Engineer: This site mixes small hydrophobic side chains and exposed backbone with charged groups, mostly acidic. How does a nanobody cover the greasy parts while satisfying the polar ones?

The target is a putative modified peptide from the Telluria group: METVIGSDIDTVLDKLSRDDAFRAWVLDDPAAALASVGVAIDPRELPAIRSLPSKEVVMSARLAIKAKLASSAGAIPFFLSGKL

The starting nanobody, numbered sequentially like the target, is: QWQLVESGGGLVQAGGSLRLSCTASGFTVSEFSMGWYRQTAGNEREWVALIFSNGLTYYADSVKGRFTISRDNAKNTVYLQMNSLKPEDTAVYYCTAFKQPGGFRLLKNWGQGTPVTVSS

The two are predicted to dock like this:
């Protein structure tokens, strides 16, 4: 059974793989950008220096990224630091 | 099993106020981050406000200073106080909860929501 968490993760990954404006928004104000796609992360837990994998990496590694994000709350800040 | 029911919407004149309620069953609202979203026909849902389990609040720019999210743990209810309403605030309003520790939504489906109409 697909969970709501899986569906919201798919929305995030779709936008990160396709949408330049969303990618820029995540880098500029990640708490607001994540909230817009149904992800609530305390802005104090987000890294001050942020990086994203390329669209191509998000597409090619999608299943692995999705599995990691689903398994751990700490993965979201870590992903935004460029270390996922 | 876990449910959120929105209420308190209605028709109001511009400049008026409404308070929306989001009552939970099956879980304790104070243990989760909670949020309000809104949607107009043909558009994606728009984030409005968040309240984190630690009590920190965060708002979309379009509503800052006019809307306040709060929580009443005794009633297991989250509120959205909407003041200085504008026609642009017309939407169906939904609440949701977010998984701890993941930060993603818990509920597979959005509820029915509570409609708000702000007339000029």
């Amino acid at each position: 059974m697909e969970t709501v968490i899986g569906s919201d993760i798919d929305t995030v990954l779709d936008k990160l793989s396709r949408d330049d404006a969303f990618r820029a928004w995540v880098l500029d104000d990640p708490a607001a950008a994540l909230a817009s796609v149904g992800v609530a992360i305390d802005p104090r837990e987000l890294p001050a220096i942020r990086s994203l994998p390329s669209k191509e990496v998000v597409m090619s590694a999608r299943l692995a990224i999705k599995a990691k994000l689903a398994s751990s709350a700490g993965a979201i800040p870590f992903f935004l630091s460029g270390k996922l | 099993q876990w449910q959120l029911v929105e209420s308190g919407g209605g028709l109001v004149q511009a400049g008026g106020s409404l308070r929306l309620s989001c009552t939970a069953s099956g879980f304790t609202v104070s243990e989760f981050s909670m949020g309000w979203y809104r949607q107009t026909a043909g558009n994606e849902r728009e984030w409005v406000a968040l309240i984190f389990s630690n009590g920190l609040t965060y708002y979309a720019d379009s509503v800052k200073g006019r809307f306040t999210i709060s929580r009443d743990n005794a009633k297991n209810t989250v509120y959205l106080q909407m003041n200085s309403l504008k026609p642009e605030d017309t939407a169906v309003y939904y609440c949701t909860a977010f998984k701890q520790p993941g930060g993603f939504r818990l509920l597979k489906n959005w509820g029915q929501g509570t409609p708000v109409t702000v007339s000029s």

Analyst: Its CDR2 lies against target D29, A31 and the stretch from A40 to P43. CDR3 reaches the loop around target A40 and the helical residues V4, I5, D8, I9 and I76, while the framework meets target A32 and A35. All structures and outcomes here are computed, not measured.

Engineer: The start is our working design. Predict the consequence of S33N, in CDR1, for target engagement.

Analyst: Probably much weaker engagement. Binder S33 only grazes target A40, and the asparagine variant cannot be placed reliably. There may be too little room for an amide, but that is an inference. Serine stays.

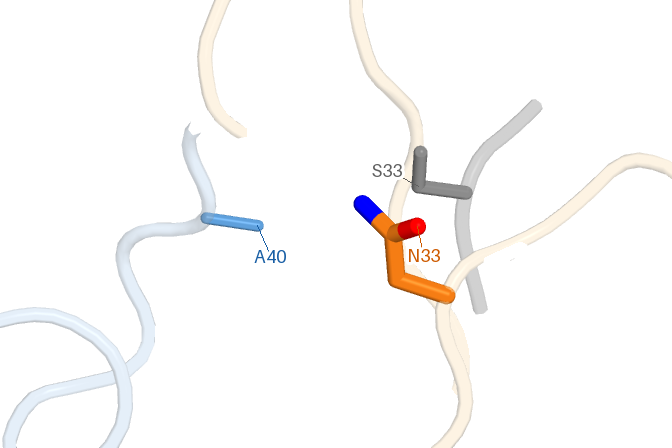
S33N beside target A40, with the old side chain gray, the new one orange and the target blue. These views use one predicted model apiece and draw its polar contacts as dashes; the text counts only contacts that most of the models share.

Engineer: Which better describes the Y58K variant, in CDR2: a stronger binder than the working design, or a weaker one?

Analyst: A stronger binder, by prediction. The tyrosine hydrogen-bonds to target D29 and rests on A31. Lysine makes a salt bridge with D29 and lies along both A31 and A32. It likely suits this spot by offering a positive tip to the acid and a hydrocarbon stem to the alanines. Y58K joins the working design.

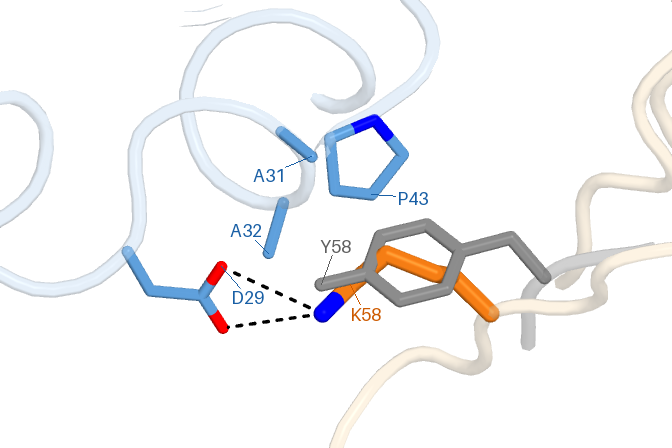
Y58K with target D29, A31, A32 and P43.

Engineer: Does L50D, also in CDR2, make this a better binder?

Analyst: No, it is predicted to be far worse. The leucine sits against target A35 and A40, whereas aspartate yields no trustworthy arrangement of the complex. Burying a carboxylate against alanines would strip away its water without supplying a countercharge. Leucine is kept.

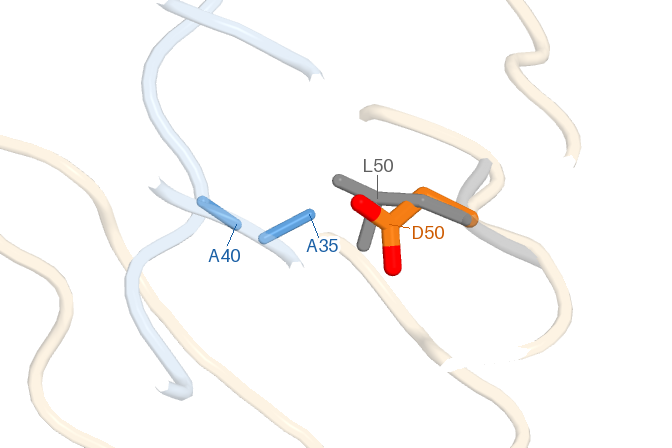
L50D laid onto the earlier design's pose, with target A35 and A40.

Engineer: What should R105G, in CDR3, do to engagement?

Analyst: Weaker engagement is expected. The arginine only brushes target D8 and G38, and glycine is similarly remote from G38 and A40. Other contacts rearrange: binder K108 gains a salt bridge with target D8, but binder F104 leaves that residue and binder P101 leaves target A73. Glycine may loosen the loop, so R105 stays.

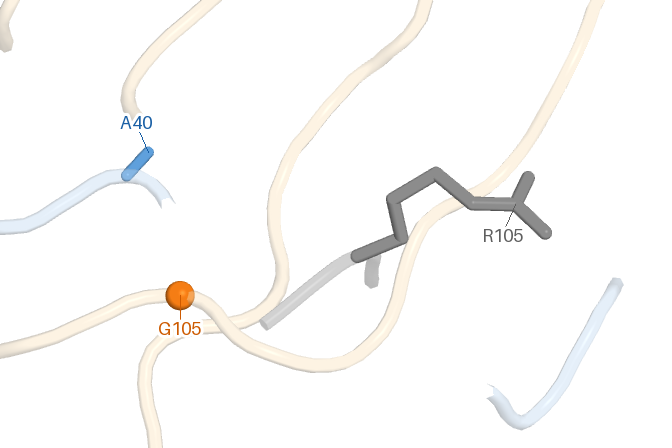
R105G near target A40, with the old binder laid onto the new pose.

Engineer: Is the CDR2 variant N54Q a stronger binder or a weaker one?

Analyst: Neither; it is predicted to bind about equally. The longer amide trades a hydrogen bond to target D42 for one to R44. Binder G102 also gains a backbone hydrogen bond with target A73, without evident net benefit. The working design is unchanged.

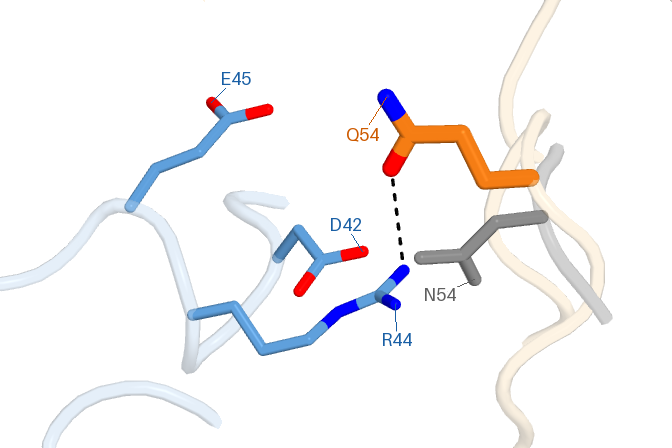
N54Q with target D42, R44 and E45.

Engineer: Does G103D, in CDR3, improve the binder?

Analyst: No, the prediction is a worse one. Binder G103 makes a backbone-to-backbone hydrogen bond with target A40, while aspartate finds no lasting partner. Binder P101 also loses target A73. Having no side chain probably lets glycine bring the backbones together, and it is retained.

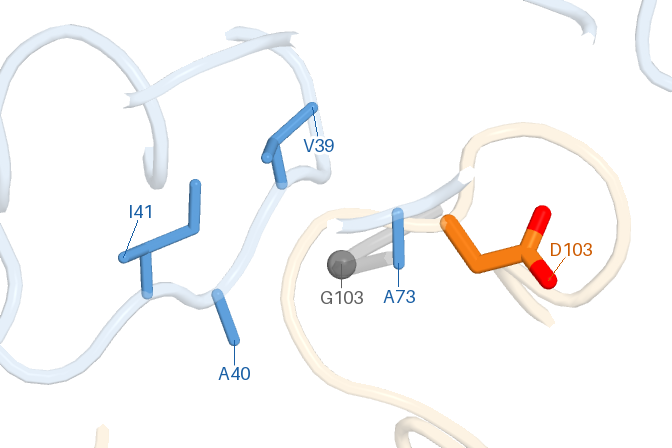
G103D with target V39, A40, I41 and A73.

Engineer: Predict how N54S, in CDR2, affects engagement.

Analyst: Stronger engagement is expected. Both asparagine and serine hydrogen-bond to target D42, so the contacts don't explain the gain. A compact hydroxyl may simply make that bond more comfortably. N54S is carried forward with Y58K.

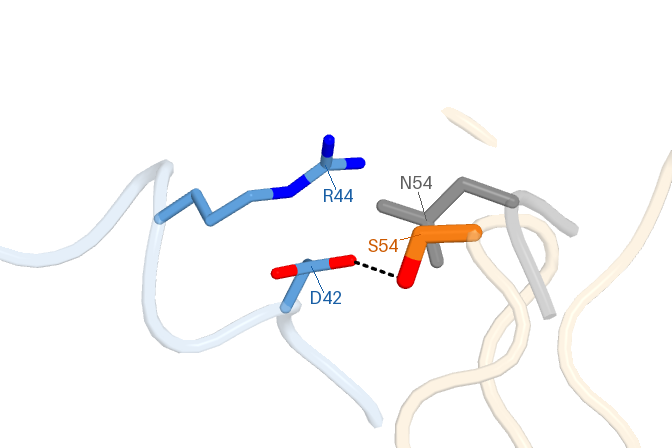
N54S with target D42 and R44.

Engineer: This trial spans CDR2 and CDR3. Is S54E+G102P+R105G stronger or weaker than the working design?

Analyst: Much weaker, as modelled. Glutamate forms a salt bridge with target R44, but puts negative charge beside D42, the serine's former partner. Proline at binder 102 and glycine at 105 make only glancing contact, and the arginine's packing against target V4 goes. The binder shifts, losing the bond between its G103 and target A40. Repulsion and an altered loop shape are both plausible causes, but the blame cannot be apportioned. None of these mutations is kept.

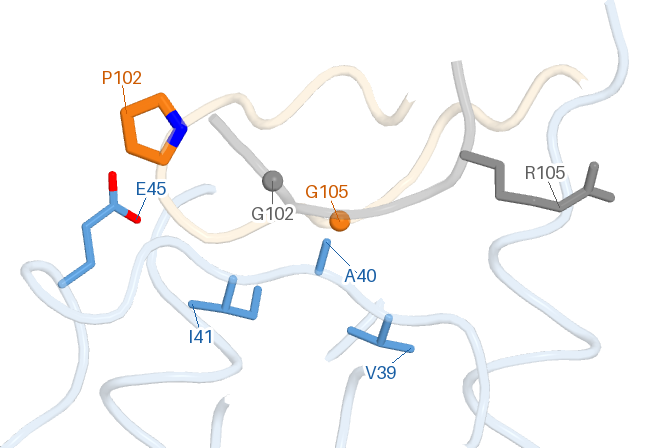
R105G and G102P with target V39, A40, I41 and E45, the old binder laid onto the new pose.

Engineer: Does L56Y+G103K+F104S, in the same loops, make a better binder?

Analyst: No, a worse one is predicted. Tyrosine keeps the leucine's contact with target P43 and adds R44. However, lysine loses the glycine's bond to target A40, and serine gives up the phenylalanine's seat among target I5, D8, I9, V39 and I76. The binder also moves. The CDR3 losses look the likelier cause, though this trial doesn't separate them. The working design stands.

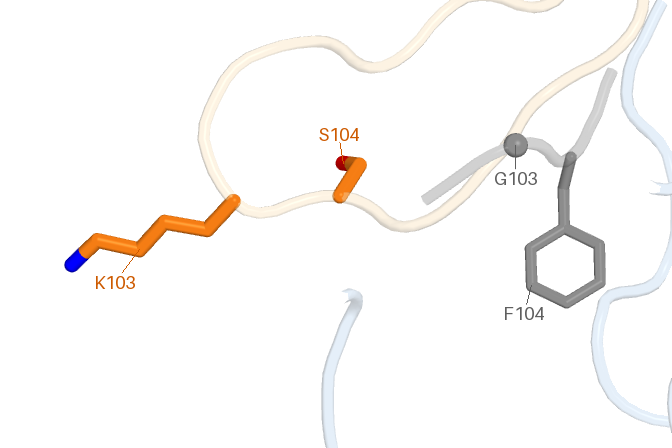
F104S and G103K, with the old binder laid onto the new pose.

Engineer: What consequence does K108Y, late in CDR3, have for engagement?

Analyst: No real change is expected. Lysine and tyrosine both lean on target V4, which suggests that nonpolar surface matters more here than charge. K108 stays.

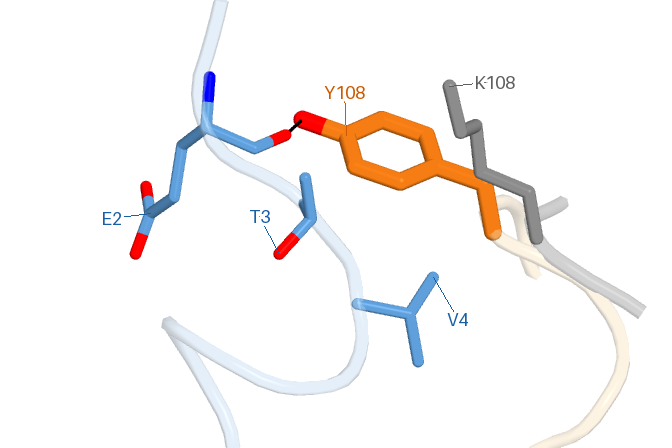
K108Y with target E2, T3 and V4.

Engineer: Which describes F52Y+Q100Y+F104Y, across CDR2 and CDR3: stronger or weaker?

Analyst: Stronger, in the prediction. Binder Y52 covers target A40 through P43 as phenylalanine does. Binder Y100 hydrogen-bonds to target E45, where glutamine only skims A40. Binder Y104 drops target D8, keeps I5, I9, V39 and I76, and adds a hydrogen bond to the L69 backbone. Tyrosine can preserve ring packing while adding a polar anchor, but no single mutation earns the credit here. All three enter the working design.

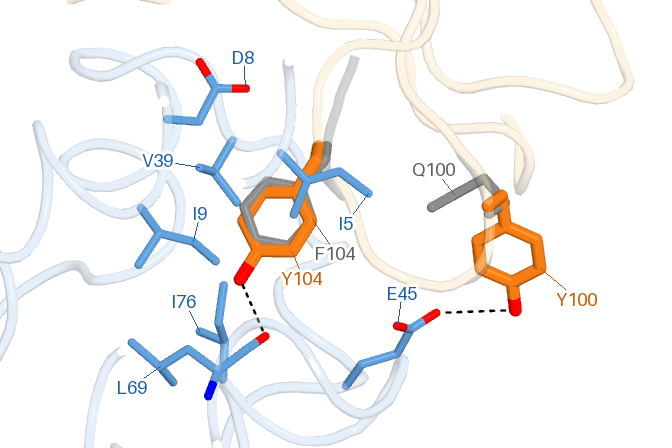
F104Y and Q100Y with target I5, D8, I9, V39, E45, L69 and I76.

Engineer: Does reverting one of them, with Y100Q, make the binder better?

Analyst: No, it is predicted to be about the same. Glutamate replaces the hydrogen bond to target E45 with one to the A40 backbone. The preceding gain therefore probably comes from F52Y, F104Y or both. Y100 remains in the working design.

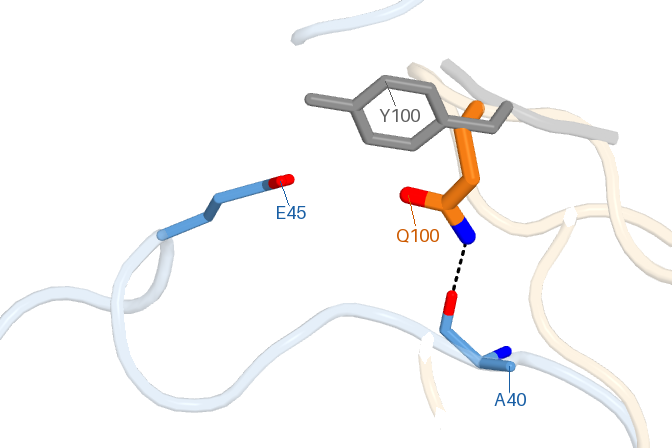
Y100Q with target A40 and E45.

Engineer: Predict the consequence of K108V, in CDR3, for engagement.

Analyst: Far weaker engagement is expected. Valine loses the lysine's packing against target V4 and scarcely reaches T3. Despite some new packing elsewhere, binder K58 leaves target A32, and binder S54 loses a hydrogen bond that it now makes to target R44. Since lysine and tyrosine both serve, a short, branched side chain may lack the reach. Lysine is kept.

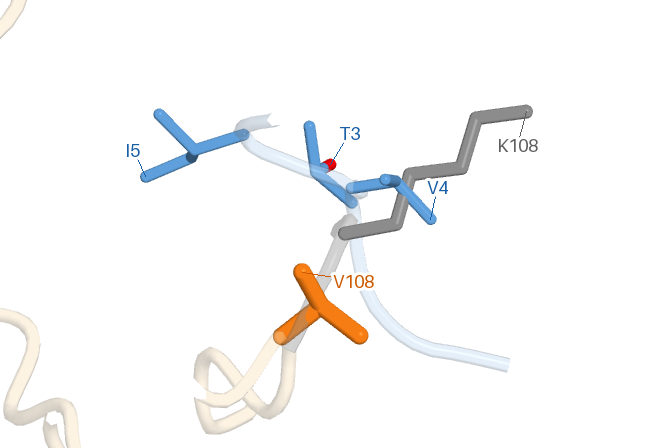
K108V with target T3, V4 and I5.

Engineer: Is Y52W+L56F+R105W, in CDR2 and CDR3, a stronger binder or a weaker one?

Analyst: A much weaker one, as computed. Binder W52 gains target A31 and a hydrogen bond to the I41 backbone, but leaves A40. Binder F56 keeps target P43, while W105 loses the arginine's backbone hydrogen bond to target D8. The binder shifts, separating its L50, S54 and Y100 from target A35, R44 and E45, respectively. The combined bulk may unseat it, and the set is dropped.

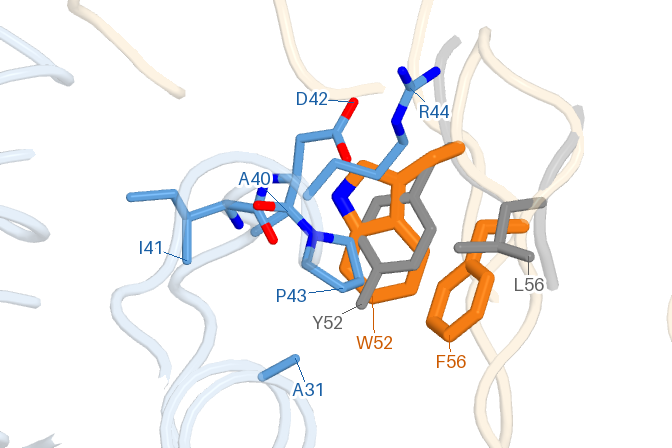
Y52W and L56F with target A31 and A40 through R44.

Engineer: Does G103A, in CDR3, make this a better binder?

Analyst: No, it is modelled as worse. Alanine loses the backbone bond to target A40 and sits only loosely near D8 and G38 through A40. Binder Y100 also loses target E45, although binder K108 gains a salt bridge with target E2. Taken with aspartate and lysine, this suggests that even a methyl group disturbs the backbone pairing. Glycine stays.

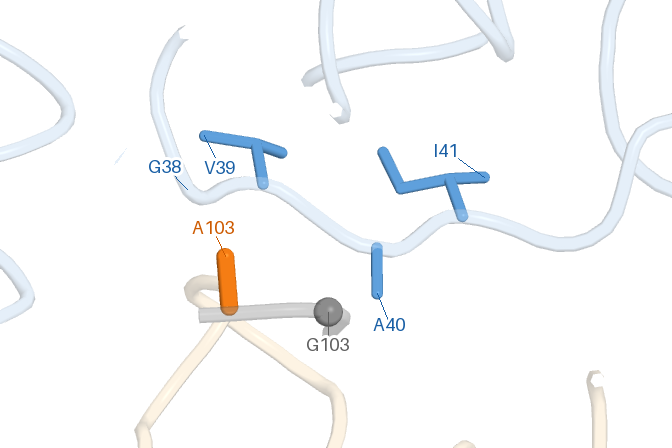
G103A with target G38, V39, A40 and I41.

Engineer: What should S54I, in CDR2, do to engagement?

Analyst: It is predicted to weaken it greatly. The serine hydrogen-bonds to target D42 and R44, whereas isoleucine merely rests against R44. A branched hydrocarbon probably crowds these charged groups without satisfying them. Serine is retained.

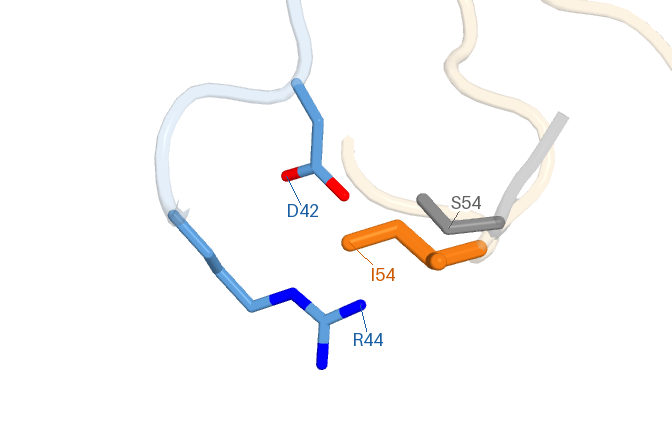
S54I with target D42 and R44.

Engineer: Which design ranks best overall?

Analyst: The one carrying F52Y+N54S+Y58K+Q100Y+F104Y. It is predicted to bind far better than the start, with moderate confidence in the modelled interface.

Its sequence is: QWQLVESGGGLVQAGGSLRLSCTASGFTVSEFSMGWYRQTAGNEREWVALIYSSGLTKYADSVKGRFTISRDNAKNTVYLQMNSLKPEDTAVYYCTAFKYPGGYRLLKNWGQGTPVTVSS

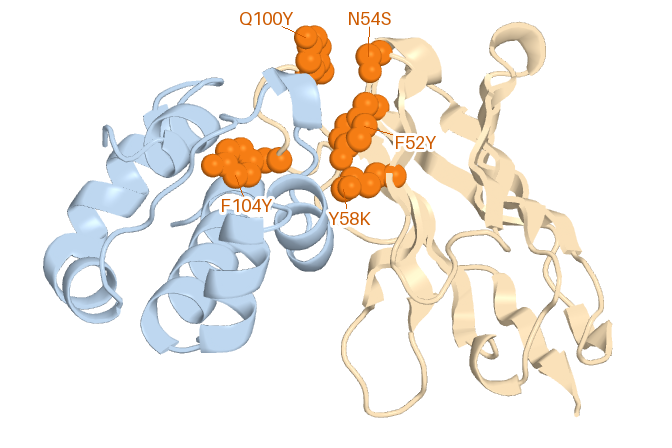
The whole final complex, with the target pale blue, the binder pale orange and side chains that differ from the start as orange spheres.

Engineer: So what does this target want from a binder?

Analyst: The predictions favor a close, uncharged fit around target A40. On the binder, that means leucine at 50, an aromatic ring such as tyrosine at 52, serine at 33 and glycine at 103 for backbone pairing. Binder 104 suits a ring that covers target I5, I9, V39 and I76, and binder 108 a side chain long enough to reach target V4. Binder Y37, W47 and F98 also contribute contacts but are untested.

At the charged edges, the predictions favor lysine at binder 58 facing target D29, and a small hydrogen-bonding residue at binder 54 between target D42 and R44. Binder 100 accepts tyrosine or glutamine. They disfavor asparagine at 33, an acid at 50, isoleucine at 54, valine at 108, glycine at 105 and every tested replacement of G103. An acid at 54, serine at 104 and bulkier rings at 52, 56 and 105 are also suspect, though only on the evidence of combined mutations.